An exposed phenylalanine, set on a β-strand close to several tyrosines, marks the site on Protein UXT from Hydroidolina where this 75-residue minibinder is modelled. Target helices flank the strands and offer both hydrophobic and charged side chains. All structures and binding effects described here are computed, and none is measured.

Target sequence: MSKNNDLNSKVLQYEDFLNSKLKSDLLEVHKQRDLVYKEMAEYLQLKKTIEIIQQQQKENINSHKQFELRTKIDLGCNFYCQALIPDTSFVYVSVGYGYFVQMTLEEAIIFINKKMKILTEKSDRFVKDSAKIKAHIRLVMEGLREIQNLNVEK

Starting binder sequence: QSWRIIIKLPNGKIVIGPKGALPEDEEANVVKLNPEQMERFLQALELMLSGDPEKEEEGKKILLEVMEEAKAAAQ

Predicted starting complex, target first:
């Protein structure tokens, strides 16, 4: 009687810890990891766009034609497709604090690569945190399975 | 008239518009960095994204110093 109540009390403690702490922590870590992955994907798309612009500039040098960029544009409240961009020698990067940095396309690629490296390191930290929580969940679940096996044998 | 490609951080969002589409105070803060300033800017960004509050504050200080230097040179 007392031994069975002690086992049931431990089962309830482990279930509460698993469901209210460990699973919640895992969900939060995955949310943060996925935010980093989304940012990385956006920078990869940005890099691809800049590389396309670089290639089109090289093709247009001999013709002295204006470079016309058609792109899917999120212009906030107004602009969409078919924007003509007659000068694509530079991009302007908003860096916060009200400043914009004028960069060549090559400088922008270097900036994006540096940013991607930082984001990769950040995502790797979340991946490691997730693995630690998953391992902890597995240990708790094995403990619950052992307790349940003891109860069944009785 | 020249249109420009504007990349908004932190997510790298692209904005395209004519040179005068930005508010006047933002237009006044368009800067060009020389190669030395660009390197300091990249180092500042690395510090600001490090996750260490002391390094983040140092990176912010360096960023603002570089921006003010570049703005002053444009005058």
């Amino acid at each position: 009687m007392s031994k069975n109540n002690d086992l049931n009390s431990k089962v309830l403690q482990y279930e509460d810890f698993l469901n209210s702490k460990l699973k919640s922590d895992l969900l939060e870590v995955h949310k943060q990891r996925d935010l980093v992955y989304k940012e990385m994907a956006e920078y990869l798309q940005l890099k691809k766009t800049i590389e396309i612009i670089q290639q089109q500039q090289k093709e247009n040098i001999n013709s002295h034609k204006q470079f016309e960029l058609r792109t899917k544009i999120d212009l906030g409240c107004n602009f969409y497709c078919q924007a003509l961009i007659p000068d694509t020698s530079f991009v302007y990067v908003s860096v916060g604090y009200g400043y914009f940095v004028q960069m060549t396309l090559e400088e922008a690629i270097i900036f994006i690569n540096k940013k991607m490296k930082i984001l990769t390191e950040k995502s790797d930290r979340f991946v490691k945190d997730s693995a630690k929580i998953k391992a902890h969940i597995r240990l708790v679940m094995e403990g619950l399975r052992e307790i349940q096996n003891l109860n069944v044998e009785k | 008239q020249s249109w420009r490609i504007i990349i908004k951080l932190p997510n790298g969002k692209i904005v395209i518009g004519p040179k005068g589409a930005l508010p006047e105070d933002e237009e006044a803060n368009v800067v060009k960095l020389n190669p030395e300033q660009m390197e300091r800017f990249l180092q500042a960004l690395e510090l600001m994204l490090s996750g260490d509050p002391e390094k983040e504050e140092e990176g912010k200080k360096i960023l603002l110093e570089v921006m003010e230097e570049a703005k002053a040179a444009a005058q």

Each variant is made from the incumbent, the best design so far, and compared with it. Mutations are always in the binder and carry forward only when a variant becomes the incumbent.

The first variant changes valine 31 to isoleucine and lysine 32 to proline. In this loop, Val31 forms backbone hydrogen bonds with target Phe100 and Gln102 and rests on Val101, while Lys32 grazes target Gln102. Predicted affinity is much lower. No reliable pose emerges; proline may distort the neighboring backbone pairing, but its effect is not isolated.

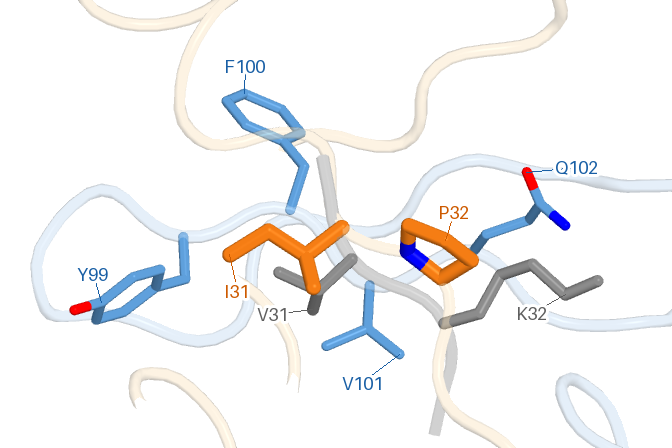
Valine 31 to isoleucine and lysine 32 to proline, with old side chains gray, new ones orange, and target Tyr99, Phe100, Val101 and Gln102 blue. Each close-up shows one of several predicted models, with close polar atoms joined by dashes; the text counts only contacts that most of the models share.

Isoleucine 16 to valine shortens a second-strand residue lying against target Ile73 and Ile85. The mutation is predicted to be harmless, and the incumbent stays. Val16 keeps only target Ile85, suggesting that the other contact adds little.

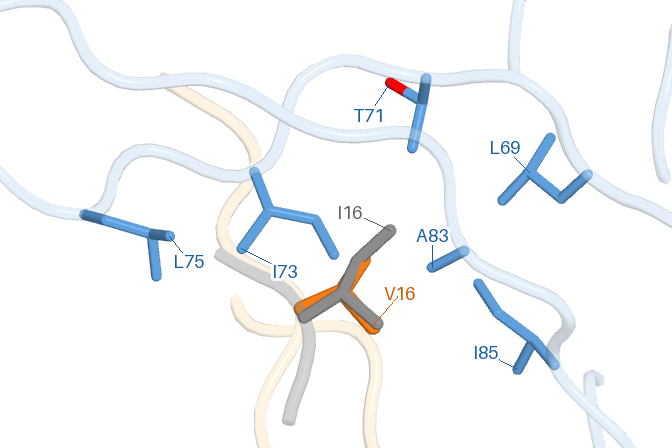
Isoleucine 16 to valine, near target Ile73 and Ile85.

In the third helix, methionine 67 to isoleucine replaces a side chain spanning target Val95, Tyr99 and Val101. Predicted affinity hardly moves. Ile67 reaches only target Tyr99, but the pose shifts and new second-helix contacts may compensate.

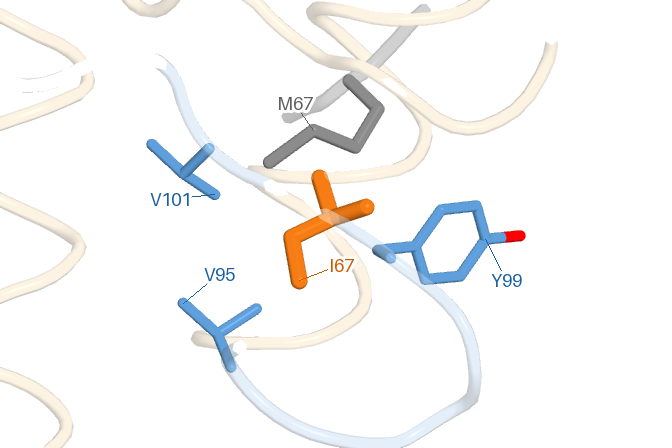
Methionine 67 to isoleucine, with target Val95, Tyr99 and Val101.

Methionine 67 to alanine is then combined with lysine 13 to serine and isoleucine 14 to arginine. On the second strand, Lys13 has no stable partner and Ile14 touches target Leu46 and Thr49. This variant is a poorer predicted binder. In a shifted pose, neither new strand residue engages, and Ala67 retains only target Tyr99. Losing hydrophobic packing at two sites is a plausible cause.

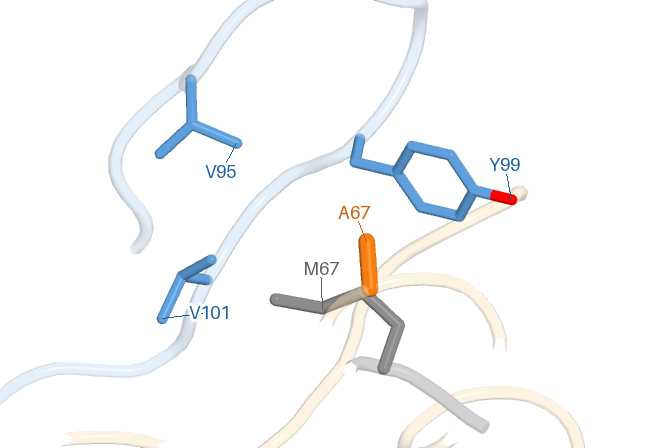
Methionine 67 to alanine, with target Val95, Tyr99 and Val101.

Proline 10 to tyrosine alters a loop residue whose backbone hydrogen-bonds to target Tyr43. The calculation is indifferent. Tyr10 finds no lasting contact, though the binder resettles with new strand contacts that may offset the loss.

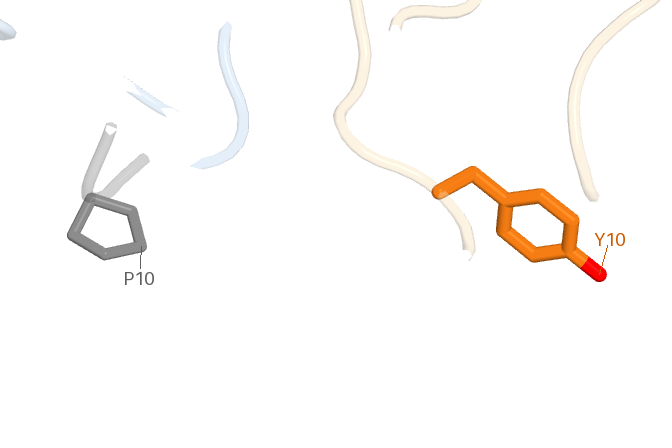
Proline 10 to tyrosine, with the old binder overlaid on the new pose.

Glutamate 26 to alanine and glutamate 68 to histidine affect helical residues that respectively lean on target Phe100 and hydrogen-bond to target Tyr99. Predicted affinity is about the same. Both interactions survive a shift in pose, so neither appears to need a negative charge.

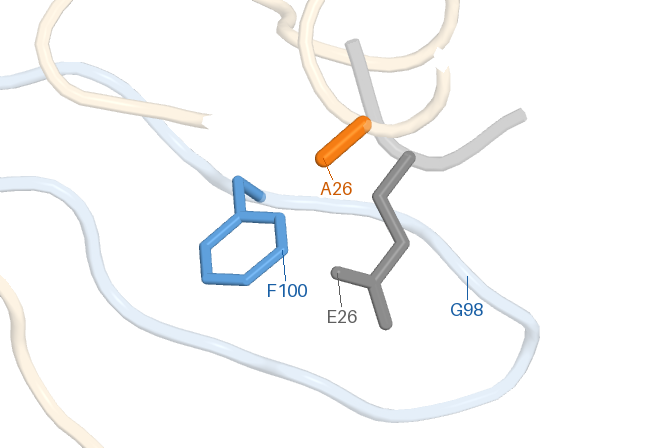
Glutamate 26 to alanine, beside target Gly98 and Phe100.

Another variant changes tryptophan 3 to leucine, leucine 9 to alanine and leucine 22 to glutamate. Trp3 touches target Ile85 and Pro86; Leu9, on the first strand, meets target Tyr43, Val93, Ser94 and Phe111; Leu22 meets target Phe100. The set is predicted to be harmless. The binder moves, positions 3 and 9 disengage, and Glu22 lies against target Tyr92. The contacts do not explain this tolerance.

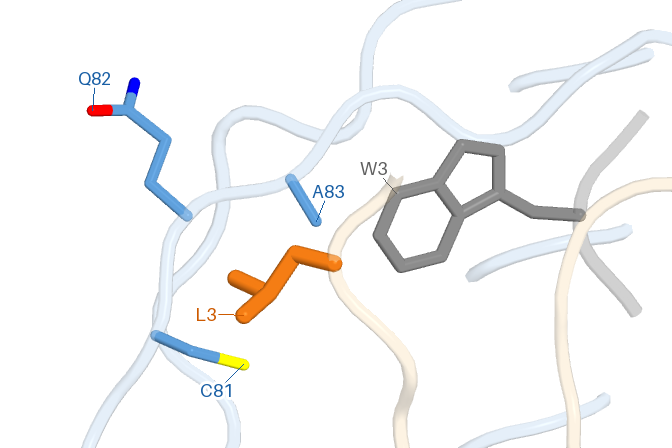
Tryptophan 3 to leucine, overlaid on the new pose near target Cys81, Gln82 and Ala83.

Leucine 42 to alanine and lysine 60 to leucine replace helical residues resting on target Phe111 and Tyr97, respectively. The calculation shows no clear preference. The pose shifts, Ala42 only brushes target Lys114, and Leu60 keeps target Tyr97, presumably because leucine can stand in for lysine's hydrocarbon stem.

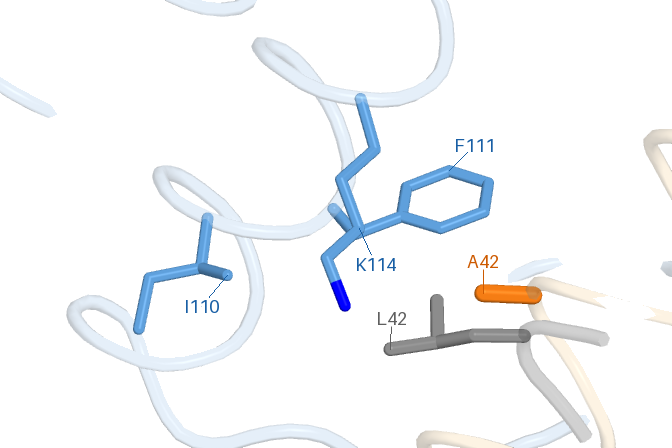
Leucine 42 to alanine, with target Ile110, Phe111 and Lys114.

Tryptophan 3 to phenylalanine, arginine 4 to leucine and proline 10 to serine all fall in loops, where the old residues contact target Ile85, Pro86, Tyr92 and Tyr43. Predicted affinity is essentially unchanged. Phe3 meets target Phe90, Leu4 meets target Ile85, and Ser10 skims target Phe100. Backbone pairing with target Tyr92 passes from binder Ile5 to Ile6, suggesting a strand that can slide.

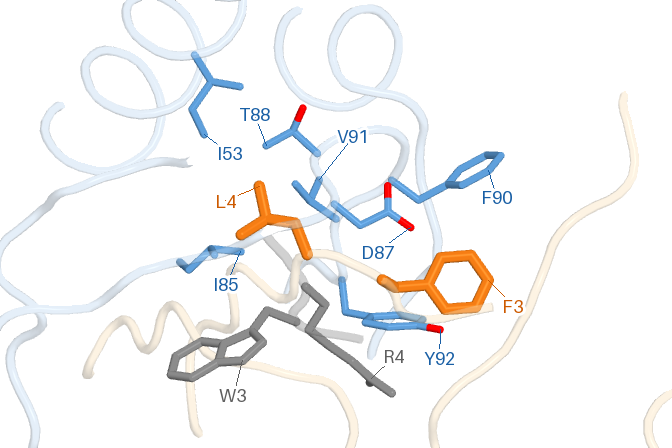
Tryptophan 3 to phenylalanine and arginine 4 to leucine, overlaid on the new pose near target Ile85, Phe90 and Tyr92.

Isoleucine 6 to tryptophan accompanies phenylalanine 41 to arginine and glutamate 46 to lysine. Ile6 touches target Phe100. On the second helix, Phe41 sits among target Val95, Met103 and Phe111, while Glu46 forms a salt bridge with target Lys114 and touches Ile118. The calculation strongly disfavors this variant and gives no dependable pose. Charge in a hydrophobic pocket, repulsion from target Lys114 and tryptophan's bulk could each contribute.

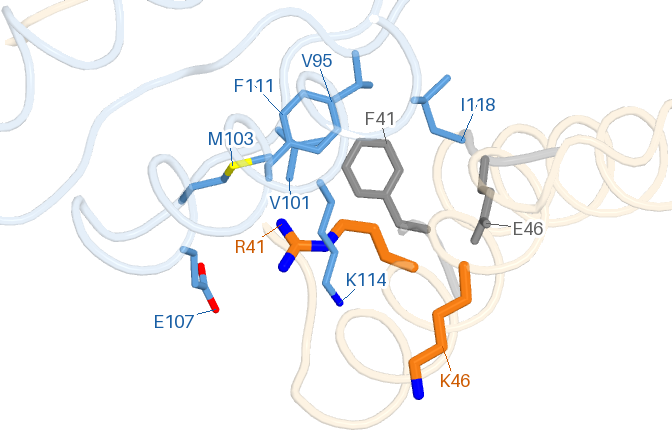
Phenylalanine 41 to arginine and glutamate 46 to lysine, with target Val95, Met103, Phe111 and Lys114.

The next variant changes valine 15 to leucine, leucine 64 to serine and glutamate 68 to glutamine. Val15 has no regular partner, Leu64 covers target Tyr97, and Glu68 hydrogen-bonds to target Tyr99. Predicted affinity is lower. Leu15 pairs with the backbone of target Tyr92 in a shifted pose, but both third-helix positions release their tyrosines, which may outweigh that gain.

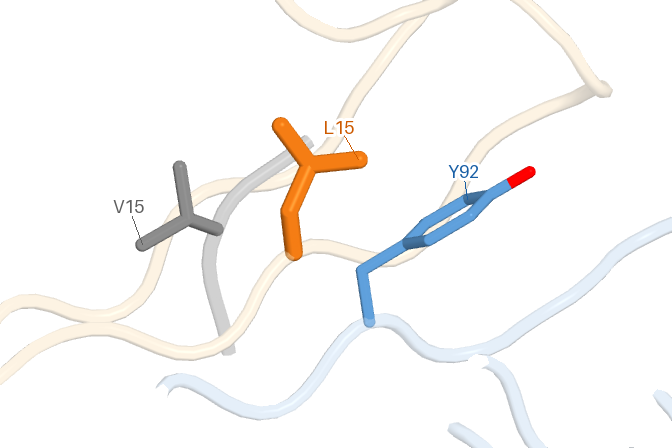
Valine 15 to leucine, overlaid on the new pose beside target Tyr92.

Isoleucine 7 to phenylalanine enlarges a first-strand residue that contacts target Leu46, Val91 and Val93 and pairs with the backbone of Tyr92 and Ser94. The variant is a better predicted binder and becomes the incumbent. Phe7 keeps these interactions and adds target Thr49 and Ile50, so the ring probably fills the space between target helix and strand more completely.

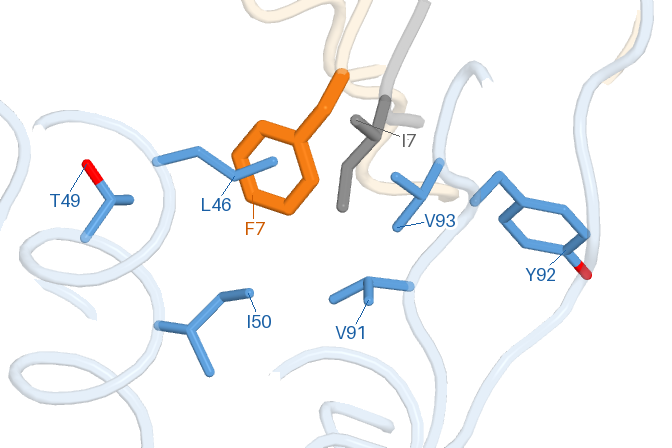
Isoleucine 7 to phenylalanine, among target Leu46, Thr49, Ile50, Val91 and Val93.

Leucine 64 to valine trims a third-helix side chain lying on target Tyr97. Predicted affinity holds level. Val64 makes only glancing contact with target Tyr99, implying that the leucine's packing is dispensable on its own.

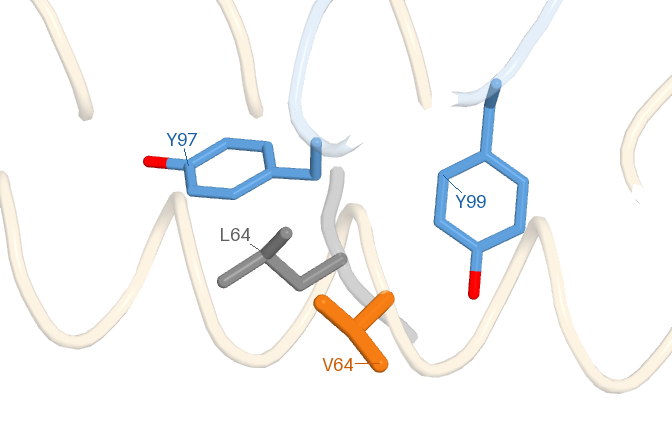
Leucine 64 to valine, with target Tyr97 and Tyr99.

Valine 31 to isoleucine returns, now with phenylalanine 41 to leucine. Val31 pairs with target Phe100 and Gln102, and Phe41 occupies the pocket of target Val95, Met103 and Phe111. Together they are predicted to be harmful. The pose shifts; Ile31 keeps its backbone bonds, whereas Leu41 scarcely reaches the pocket walls. An underfilled pocket is the likelier cause, although neither mutation is tested alone.

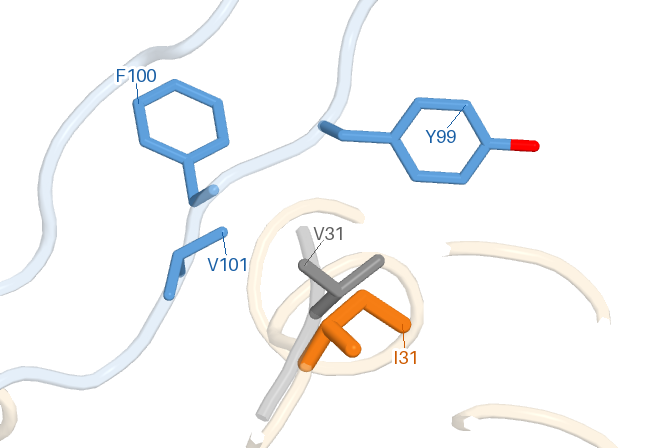
Valine 31 to isoleucine, with target Tyr99, Phe100 and Val101.

Isoleucine 6 to glutamate and glutamine 43 to glutamate add two negative charges. Ile6 lies against target Tyr92 and Phe100, while Gln43, on the second helix, has no consistent contact. The calculation favors this variant, which becomes the incumbent. Glu6 merely grazes target Asp74 and Glu43 stays free, but the binder repositions, bringing Phe7 to target Gln45 and Leu9 to target Glu42. The glutamates' own contacts do not explain the gain.

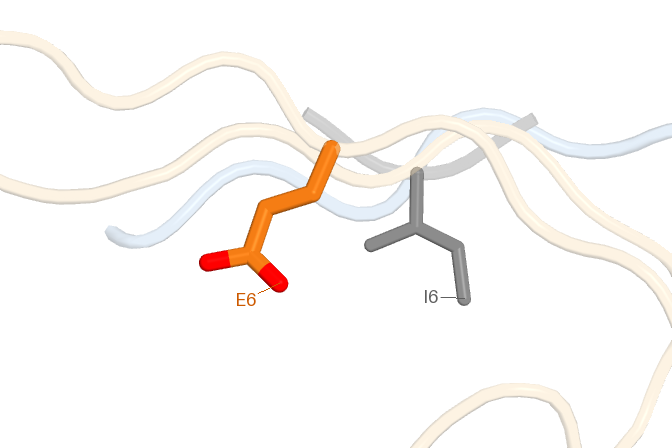
Isoleucine 6 to glutamate, with the old binder overlaid on the new pose.

Phenylalanine 7 to isoleucine is tried with lysine 8 to serine and leucine 22 to glutamate. In the incumbent, Phe7 meets target Gln45, Leu46 and Thr49, Lys8 is unengaged, and Leu22 touches target Tyr92 and Phe100. The result is a poorer predicted binder. Ile7 just reaches target Ile73 and the other two have no firm partner, so lost packing at positions 7 and 22 is the probable cost.

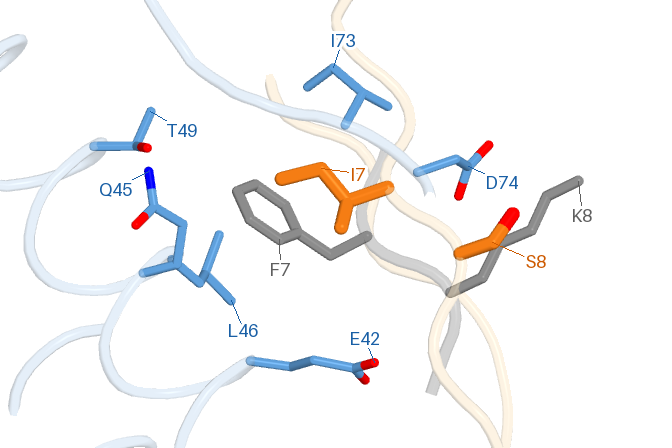
Phenylalanine 7 to isoleucine and lysine 8 to serine, near target Gln45, Leu46, Thr49 and Ile73.

Proline 18 to tyrosine is paired with leucine 49 to glutamine. The loop backbone at Pro18 hydrogen-bonds to target Tyr92, and Leu49, on the second helix, rests against target Lys115 and Ile118. Predicted affinity is far lower. Tyr18 loses the bond, Gln49 retains only target Ile118, and some first-strand contacts disappear. Removing proline may loosen the loop, but the two effects cannot be separated.

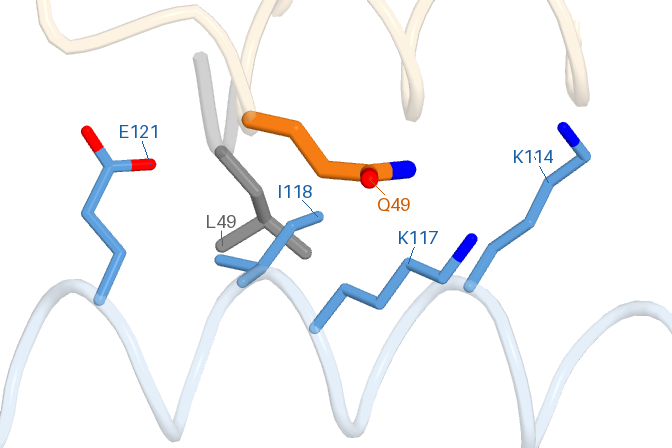
Leucine 49 to glutamine, overlaid on the new pose near target Lys114, Lys117, Ile118 and Glu121.

Leucine 9 to phenylalanine comes with leucine 49 to glutamate and isoleucine 62 to leucine. Leu9 touches target Glu42 and Tyr43, Leu49 touches target Lys115 and Ile118, and Ile62 lies outside the interface. The combination is predicted to be helpful and becomes the incumbent. Phe9 keeps the same partners and Leu62 has none. Glu49 holds target Ile118 while adding a salt bridge to Lys122 and a backbone hydrogen bond to Arg125. That charge pairing, unavailable to glutamine, may explain the gain, though no variant isolates it.

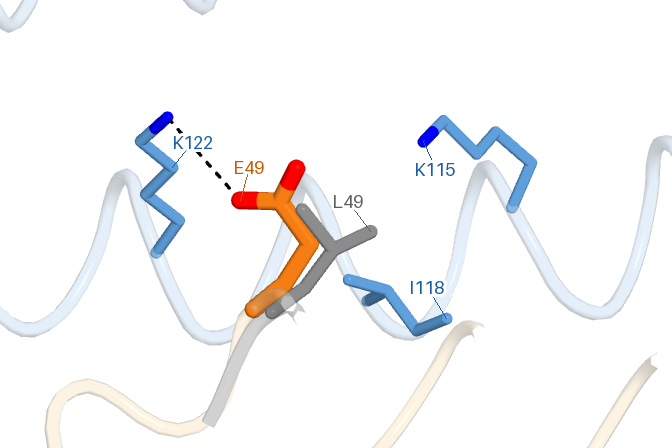
Leucine 49 to glutamate, with target Lys115, Ile118 and Lys122.

Asparagine 29 to histidine and lysine 60 to valine alter the first and third helices. Asn29 touches target Tyr99 and pairs with the backbone of Phe100, while Lys60 now only skims target Tyr97. Predicted affinity is similar, and the incumbent stays. His29 keeps just the backbone bond and Val60 settles on target Tyr97, so small gains and losses may cancel.

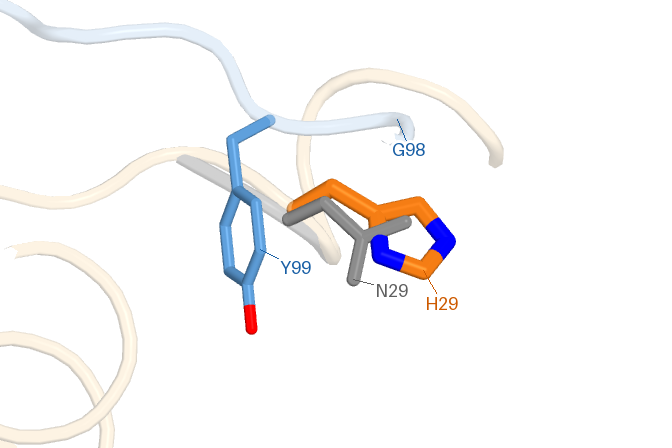
Asparagine 29 to histidine, beside target Gly98 and Tyr99.

The best design overall carries isoleucine 6 to glutamate, isoleucine 7 to phenylalanine, leucine 9 to phenylalanine, glutamine 43 to glutamate, leucine 49 to glutamate and isoleucine 62 to leucine. It is a far better predicted binder than the start, with a confidently modelled interface.

Final binder sequence: QSWRIEFKFPNGKIVIGPKGALPEDEEANVVKLNPEQMERFLEALELMESGDPEKEEEGKKLLLEVMEEAKAAAQ

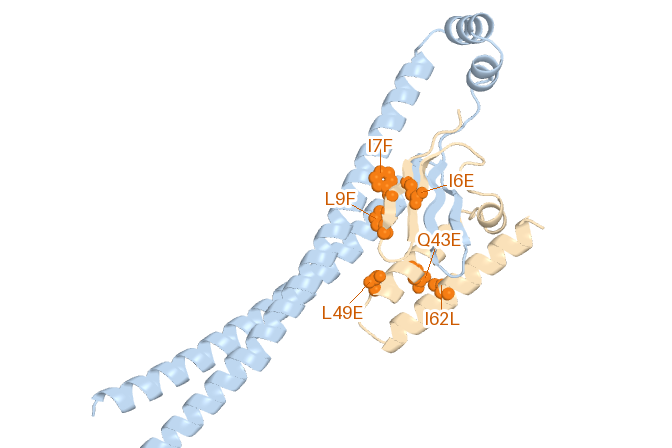
The final complex, with the target pale blue, the binder pale orange and side chains that differ from the start as orange spheres.

The predictions favor a binder that pairs its backbone with the target's strands on both sides: binder Lys13, Val15 and Gly17 with target Ser94, Tyr92 and Phe90, and binder Asn29 and Val31 with target Phe100 and Gln102. They favor phenylalanine at position 7 against target Leu46 and Thr49, the only gain traced to a single mutation. Combined mutations also point to phenylalanine at 41 in the pocket of target Val95, Met103 and Phe111, a hydrophobic residue at 14, and glutamates at 46 and 49 facing target Lys114 and Lys122.

Binder positions 3, 10 and 60 tolerate varied side chains, and 16, 64 and 67 accept conservative hydrophobic replacements. The changes to avoid, all inferred from combinations, are a smaller or charged residue at 41, a positive charge at 46, proline at 32, loss of proline at 18, and giving up the third helix's contacts at 64 and 68 together.